Biochemist: How does an antibody grip a patch where acidic and basic side chains mingle with exposed backbone, all of which must give up water on binding? That is the problem on this methylthioribose kinase from Bacillaceae, possibly a single domain of it.

The target is: MIQRFILLGEGYTDLYELFEIARTNQRRLLRLVQLDTVISGQKKSSLVVILQPAEPGKLMPLYLSLEGVYPPEEKETERYQLFEQLSHELDAPIHRLEVKPSADFNELELYFQYVIGVLRLNRFIPPLQ

The starting Fv is: VH: QVQLQESGPGLVKPSETLSLTCTVSGFSVSDAFLHWVRQAPGKGLEWLGVISPDRFTYYNTPFTSRLTISVDTSKNQFSLKLSSVTAADTAVYYCARGQNGKFDHWGQGTLVTVSS VL: EIVLTQSPDFQSVTPKEKVTITCRASQSVSSALHWYQQKPDQSPKLLIKHASELESGIPSRFSGSGSGTDFTLTINSLEAEDAATYYCQQGYSSLRTFGQGTKLEIK

Computed backbone of the complex, before any changes:
């Protein structure tokens, strides 16, 4: 089984795309994750939709909106309310973790490997076989 | 494993408040979406509402003014209160766990009769 | 509100026969349609999830199909223990709804 981040597009469009992936793939939905971090000096959260593999032993995709949203403690926003609405529609809890800023990493792939490790330690995704 | 069990009075007088508790085991009420569903005698299933892990509630339209769903994390329980009941509220009441839009575990149900 | 209409309301069937129950949604629910079995004096039991996926522990004679607005529950080679009321339920909208039910009896 391969666990890989799939980085989504830009801005507000990436959030709608992320949410649509969860809605259309409900049967495979493993987890909704909120990664609390710092982006450009601001407390923000990256959002992740994790799906089970389409077939056993294949890719487990972690769809990512990296730019993210303000968490409710920082600012009430429509974007976060849409994420909460998604959670309620799907009976899927939002799982929160604190992670290091992506800016602390020289390469985005190193950041992705770090976040996958954190997700495994917290049992949000299964360990490798 | 995962279990849900309803409890409360089987008889409630008209105009009073129906109050039920669901005791769960095998998972925490603070990590789950928790639903109430009822079934009038000889009738179909009617969804009443849900409470989320973040304590947001959403109620079926006819019940928005009368229904309260709440959790007690210390007892691993969640509760239903339905105010101003009439004979039309006579039903078997089920608690259920929601997952990805479906109800994967149900309580055994408890009959509540509204009668003078 | 998404209304689910089941057909038939009632059916008396012979053991070993194939049974088909339909559920029609008033608007698309994608594949977020689930089927439950309820035997007399029992709570509902999940049979089919997400239109076509068999729940763990359910006999393979049960199957589901459809997407959008038209869904079917099939019981191949009916057994006496399958006498029950069957409900469809949509999980597409936050306001969950059930079909009115289909009662199956054994001749």
């Amino acid at each position: 089984m391969i666990q890989r981040f799939i980085l989504l597009g830009e801005g507000y469009t990436d959030l709608y795309e992320l949410f649509e992936i969860a809605r259309t793939n409900q049967r495979r939905l493993l987890r909704l994750v909120q990664l609390d971090t710092v982006i450009s000096g601001q407390k923000k959260s990256s959002l992740v939709v994790i799906l089970q593999p389409a077939e056993p032993g294949k890719l487990m995709p972690l769809y990512l909106s990296l730019e993210g949203v303000y968490p409710p403690e920082e600012k009430e926003t429509e974007r976060y309310q849409l994420f909460e609405q998604l959670s309620h529609e799907l009976d899927a809890p939002i799982h929160r973790l604190e992670v290091k800023p992506s800016a602390d990493f020289n390469e985005l792939e190193l950041y992705f490997q770090y976040v996958i490790g954190v997700l495994r330690l917290n049992r949000f995704i299964p360990p490798l076989q | 494993q995962v279990q849900l069990q309803e409890s409360g009075p089987g008889l409630v007088k008209p105009s009073e408040t129906l109050s039920l508790t669901c005791t769960v085991s095998g998972f925490s009420v603070s990590d789950a979406f928790l639903h109430w569903v009822r079934q009038a005698p000889g009738k179909g299933l009617e969804w009443l509402g849900v409470i989320s892990p973040d304590r947001f509630t959403y109620y079926n339209t006819p019940f928005t003014s009368r229904l309260t769903i709440s959790v007690d994390t210390s007892k691993n329980q969640f509760s239903l209160k339905l105010s101003s009941v009439t004979a039309a509220d006579t039903a078997v009441y089920y608690c259920a766990r929601g997952q990805n839009g479906k109800f994967d575990h149900w309580g055994q149900g408890t009959l509540v009769t509204v009668s003078s | 509100e998404i209304v689910l209409t089941q057909s038939p309301d009632f059916q008396s069937v012979t053991p070993k026969e194939k049974v088909t129950i339909t559920c029609r949604a008033s608007q698309s629910v994608s594949s977020a349609l689930h089927w439950y079995q309820q035997k007399p004096d029992q709570s509902p039991k999940l049979l089919i999830k997400h239109a076509s996926e068999l729940e763990s522990g359910i006999p393979s004679r049960f199957s589901g199909s459809g997407s959008g607005t038209d869904f079917t529950l099939t019981i191949n080679s009916l057994e006496a223990e399958d006498a029950a009321t069957y409900y469809c339920q949509q999980g597409y909208s936050s306001l969950r709804t059930f079909g009115q039910g289909t009662k199956l009896e054994i001749k």

Structural biologist: It has to offer replacement polar partners on a surface that fits. All the structures and outcomes here are computed, and none is measured. H: and L: mark the heavy and light chains, target residues have no prefix, and numbering runs sequentially along each chain.

Biochemist: The first candidate is H:G98Y in CDR-H3, where the glycine only grazes D91. What happens?

Structural biologist: It is far inferior to the start by the score. No reliable pose emerges, so I can only infer that the ring lacks room.

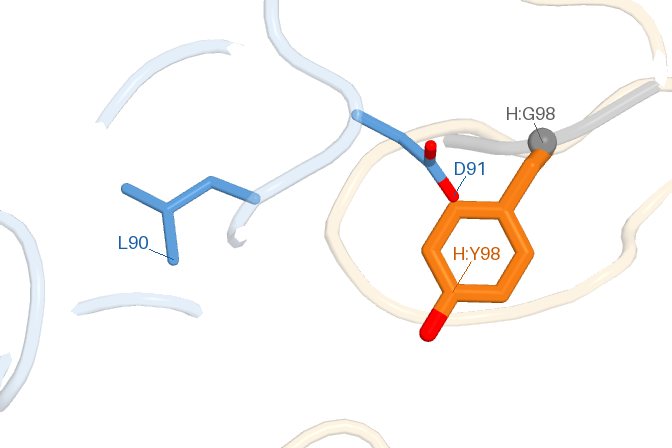
H:G98Y is overlaid on the earlier pose near L90 and D91, with the old residue gray, the new one orange and the target's residues blue. Here and below, any dashes link polar atoms that lie close in one sampled model; the text follows the consensus of the predictions, so the two can differ.

Biochemist: And H:G101K, in the same loop? That glycine shares a backbone-to-backbone hydrogen bond with L90.

Structural biologist: By the score, it is greatly inferior, and its placement is uncertain. Glycine probably allows a close approach or a backbone shape that lysine disfavors.

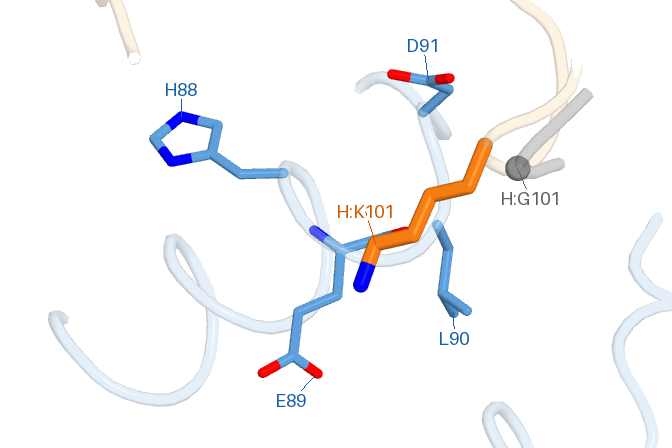
H:G101K is overlaid on the earlier pose beside H88, E89, L90 and D91.

Biochemist: What about L:A32H with L:H50W? The CDR-L1 alanine brushes Q26, and the CDR-L2 histidine rests against Q26 and R27.

Structural biologist: The pair is far inferior, with no dependable docking. Two enlarged side chains may crowd the same helix, but I cannot separate their effects.

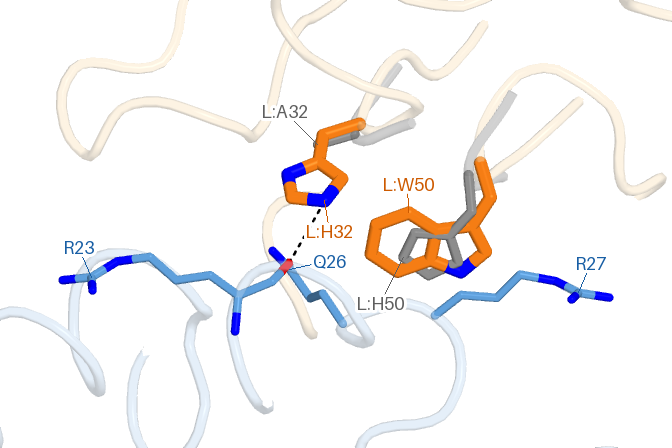
L:A32H and L:H50W are shown with R23, Q26 and R27.

Biochemist: In CDR-H1, H:H35 hydrogen-bonds to D91. How does H:H35K fare?

Structural biologist: It scores as much inferior and yields no trustworthy complex. Although lysine complements aspartate in charge, its long, flexible chain probably cannot reproduce the geometry of histidine's bond.

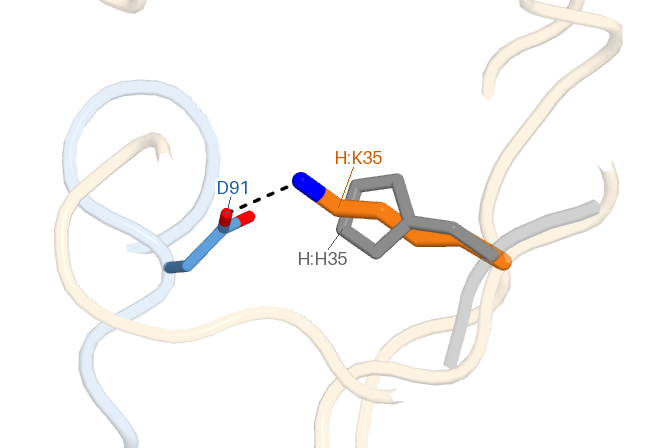
H:H35K is shown with D91.

Biochemist: Nearby, H:F33 lies against S87, H88, D91, A92 and P93. What does H:F33Y do?

Structural biologist: This candidate is superior by the score and becomes the current lead. Tyrosine keeps that packing and adds hydrogen bonds to S87 and H88. The likely benefit is a hydroxyl that finds partners while the ring keeps its seat.

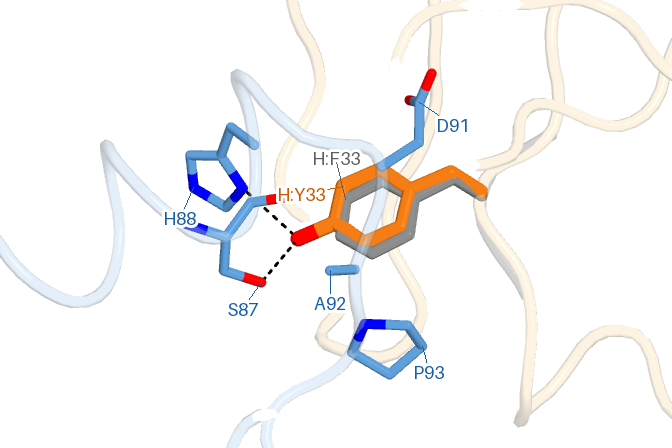
H:F33Y is shown with S87, H88, D91, A92 and P93.

Biochemist: Suppose that tyrosine, with its packing and hydrogen bonds, gives way to arginine in H:Y33R?

Structural biologist: The result is far inferior to the current lead, with no settled pose. Arginine can donate hydrogen bonds, but presumably cannot replace an aromatic ring across this surface.

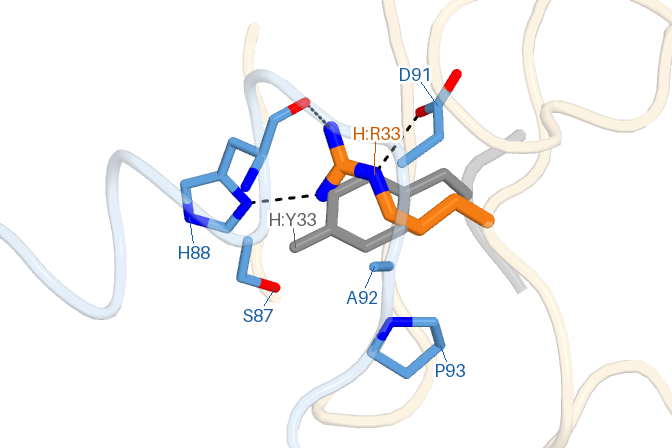
H:Y33R is shown with S87, H88, D91, A92 and P93.

Biochemist: Next come H:Y33F, H:F56S and H:K102G together. The tyrosine bonds to S87 and H88, H:F56 in CDR-H2 leans on H88, and H:K102 in CDR-H3 scarcely reaches D91.

Structural biologist: That combination is greatly inferior by the score and cannot be placed reliably. Lost contacts around H88 could contribute, as could a more flexible CDR-H3.

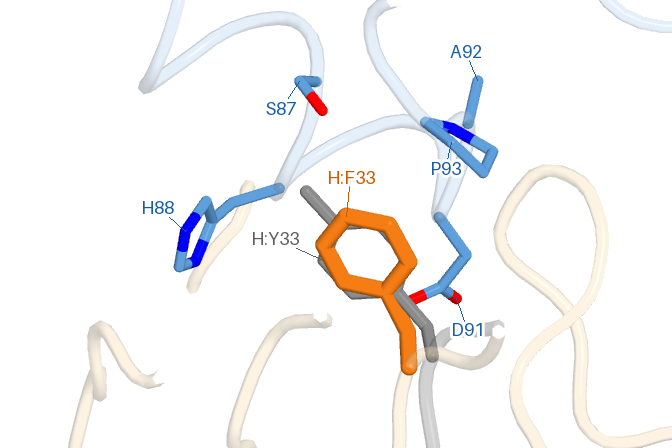
H:Y33F is shown with S87, H88, D91, A92 and P93.

Biochemist: And H:Y33F and H:F56S with H:Y58R? The first two replace the same contacts, while H:Y58 in CDR-H2 has no consistent target partner.

Structural biologist: This set is superior, and all three mutations enter the current lead. H:F33 keeps the ring packing, H:S56 hydrogen-bonds to H88, and H:R58 lies against H88. Elsewhere, L:S94 now meets H88 and E89, although H:D54 sits near the like-charged E84. Compared with the previous candidate, gaining the arginine, keeping H:K102, or both could explain the difference.

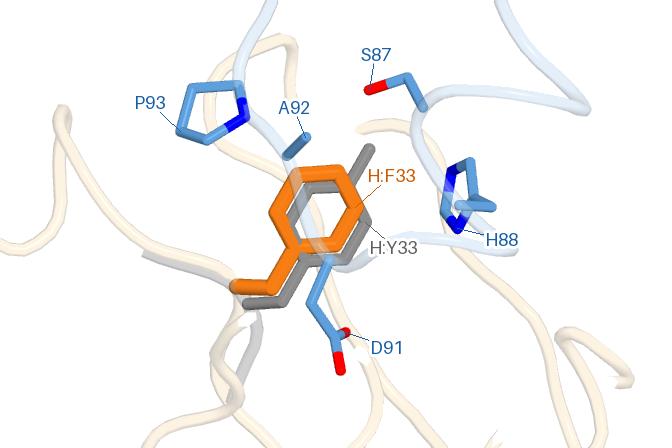
H:Y33F appears amid S87, H88, D91, A92 and P93.

Biochemist: In CDR-L3, what of L:Y92W with L:S94Y? The tyrosine skims E89, and the serine has those contacts with H88 and E89.

Structural biologist: By the score, the pair is superior, so both carry forward. L:W92 settles against R23 and T24, and its backbone hydrogen-bonds to R23. L:Y94 covers Q85, H88 and E89. L:R96 also gains packing against E89, while H:N100 loses hydrogen bonds involving Q26 and L29. Broader aromatic coverage of both helices plausibly outweighs those losses, though neither mutation can take the credit alone.

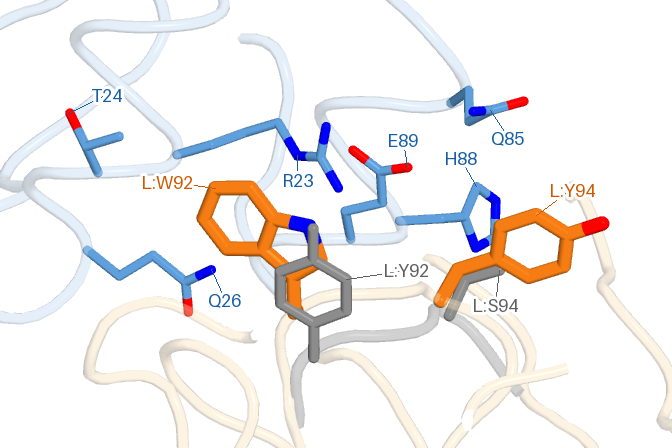
L:Y92W and L:S94Y are shown with R23, T24, Q26, Q85, H88 and E89.

Biochemist: How does H:G98Y do in this background, where the glycine still just brushes D91?

Structural biologist: It is again far inferior, with no credible pose. The changes elsewhere apparently make no room for the ring.

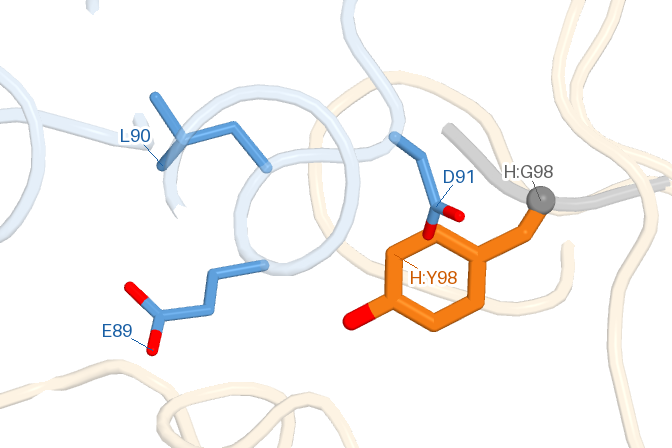
H:G98Y is overlaid on the earlier pose near E89, L90 and D91.

Biochemist: Its neighbor H:Q99 has only glancing contact with L90 and D91. What about H:Q99N?

Structural biologist: The score is essentially level, and the current lead stays. Asparagine touches the same residues just as lightly, so shortening this amide side chain seems to matter little.

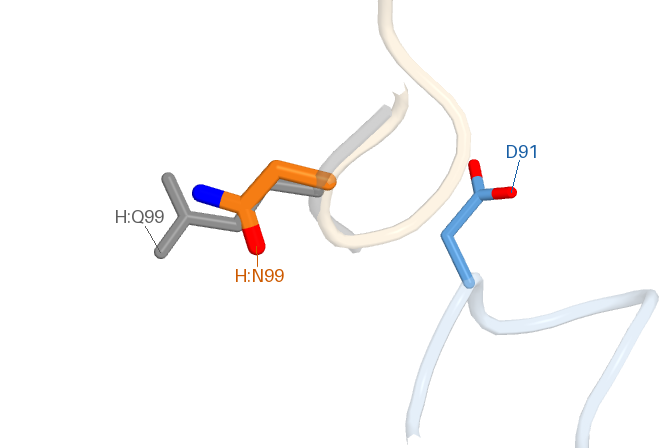
H:Q99N is shown with D91.

Biochemist: Now take H:G98L with L:W92Y. The glycine grazes D91, while the tryptophan lies on R23 and T24 and bonds to R23 through its backbone.

Structural biologist: Together they are much inferior, and the binding mode is unresolved. Given the results with tyrosine at H:98, I suspect crowding by leucine, but losing the tryptophan may also cost something.

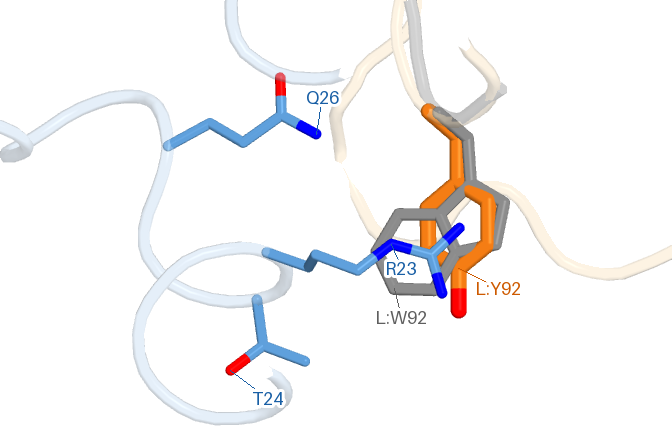
L:W92Y is overlaid on the earlier pose beside R23, T24 and Q26.

Biochemist: What about H:S56L, H:G101D and L:W92Q? The serine bonds to H88, the glycine's backbone now bonds to D91, and the tryptophan covers R23 and T24.

Structural biologist: The score puts this candidate as far inferior, and no convincing complex forms in the model. Leucine lacks the hydroxyl, aspartate could crowd or repel D91, and glutamine gives up aromatic surface. Any of these might be responsible.

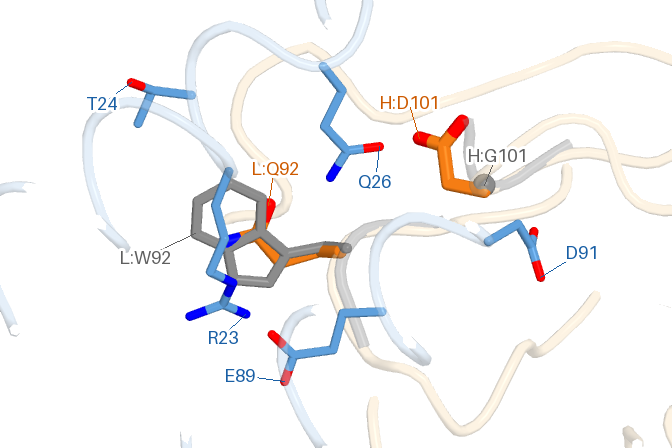
L:W92Q and H:G101D are overlaid on the earlier pose with R23, T24, Q26, E89 and D91.

Biochemist: And H:G98A, at the glycine that lightly touches D91?

Structural biologist: It is about even with the current lead and is not kept. The methyl group nestles against D91 without evident benefit. This position seems to have room for alanine, but not for tyrosine or, less certainly, leucine.

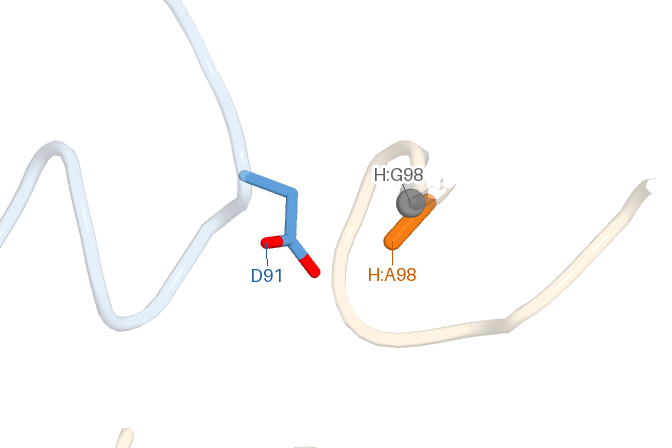
H:G98A is shown with D91.

Biochemist: Which design ranks highest overall?

Structural biologist: The one carrying H:F56S, H:Y58R, L:Y92W and L:S94Y, with H:33 back at phenylalanine. It is far superior to the start by the score, and its interface is predicted with confidence.

Its sequence is: VH: QVQLQESGPGLVKPSETLSLTCTVSGFSVSDAFLHWVRQAPGKGLEWLGVISPDRSTRYNTPFTSRLTISVDTSKNQFSLKLSSVTAADTAVYYCARGQNGKFDHWGQGTLVTVSS VL: EIVLTQSPDFQSVTPKEKVTITCRASQSVSSALHWYQQKPDQSPKLLIKHASELESGIPSRFSGSGSGTDFTLTINSLEAEDAATYYCQQGWSYLRTFGQGTKLEIK

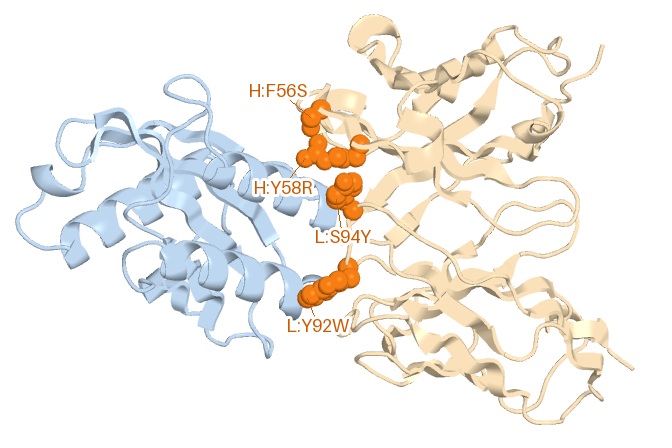
The final complex has the target in pale blue and the binder in pale orange, with side chains that differ from the start as orange spheres.

Biochemist: So what does this target want from a binder?

Structural biologist: The predictions favor well-placed polar partners around D91: a hydrogen bond from H:H35, a salt bridge from L:R96 and a backbone bond from H:G101. Alongside them, H:N100 bonds to the backbone of Q26 and L90, while R27 packs against L:H50 and pairs with the acidic L:E53.

Around these, they favor aromatic surface: phenylalanine or tyrosine at H:33 over S87, H88 and the D91 to P93 loop, tryptophan at L:92 over R23 and T24, and tyrosine at L:94 over Q85, H88 and E89. H88 also accepts a small hydroxyl side chain at H:56 and arginine at H:58. The support for these last four positions comes only from combined mutations.

They disfavor bulk at H:98, replacing the glycine at H:101, and enlarging L:32 and L:50 together. They also disfavor swapping the rings at H:33 or H:35 for long cationic side chains, which suggests that opposite charge near D91 is no substitute for fit.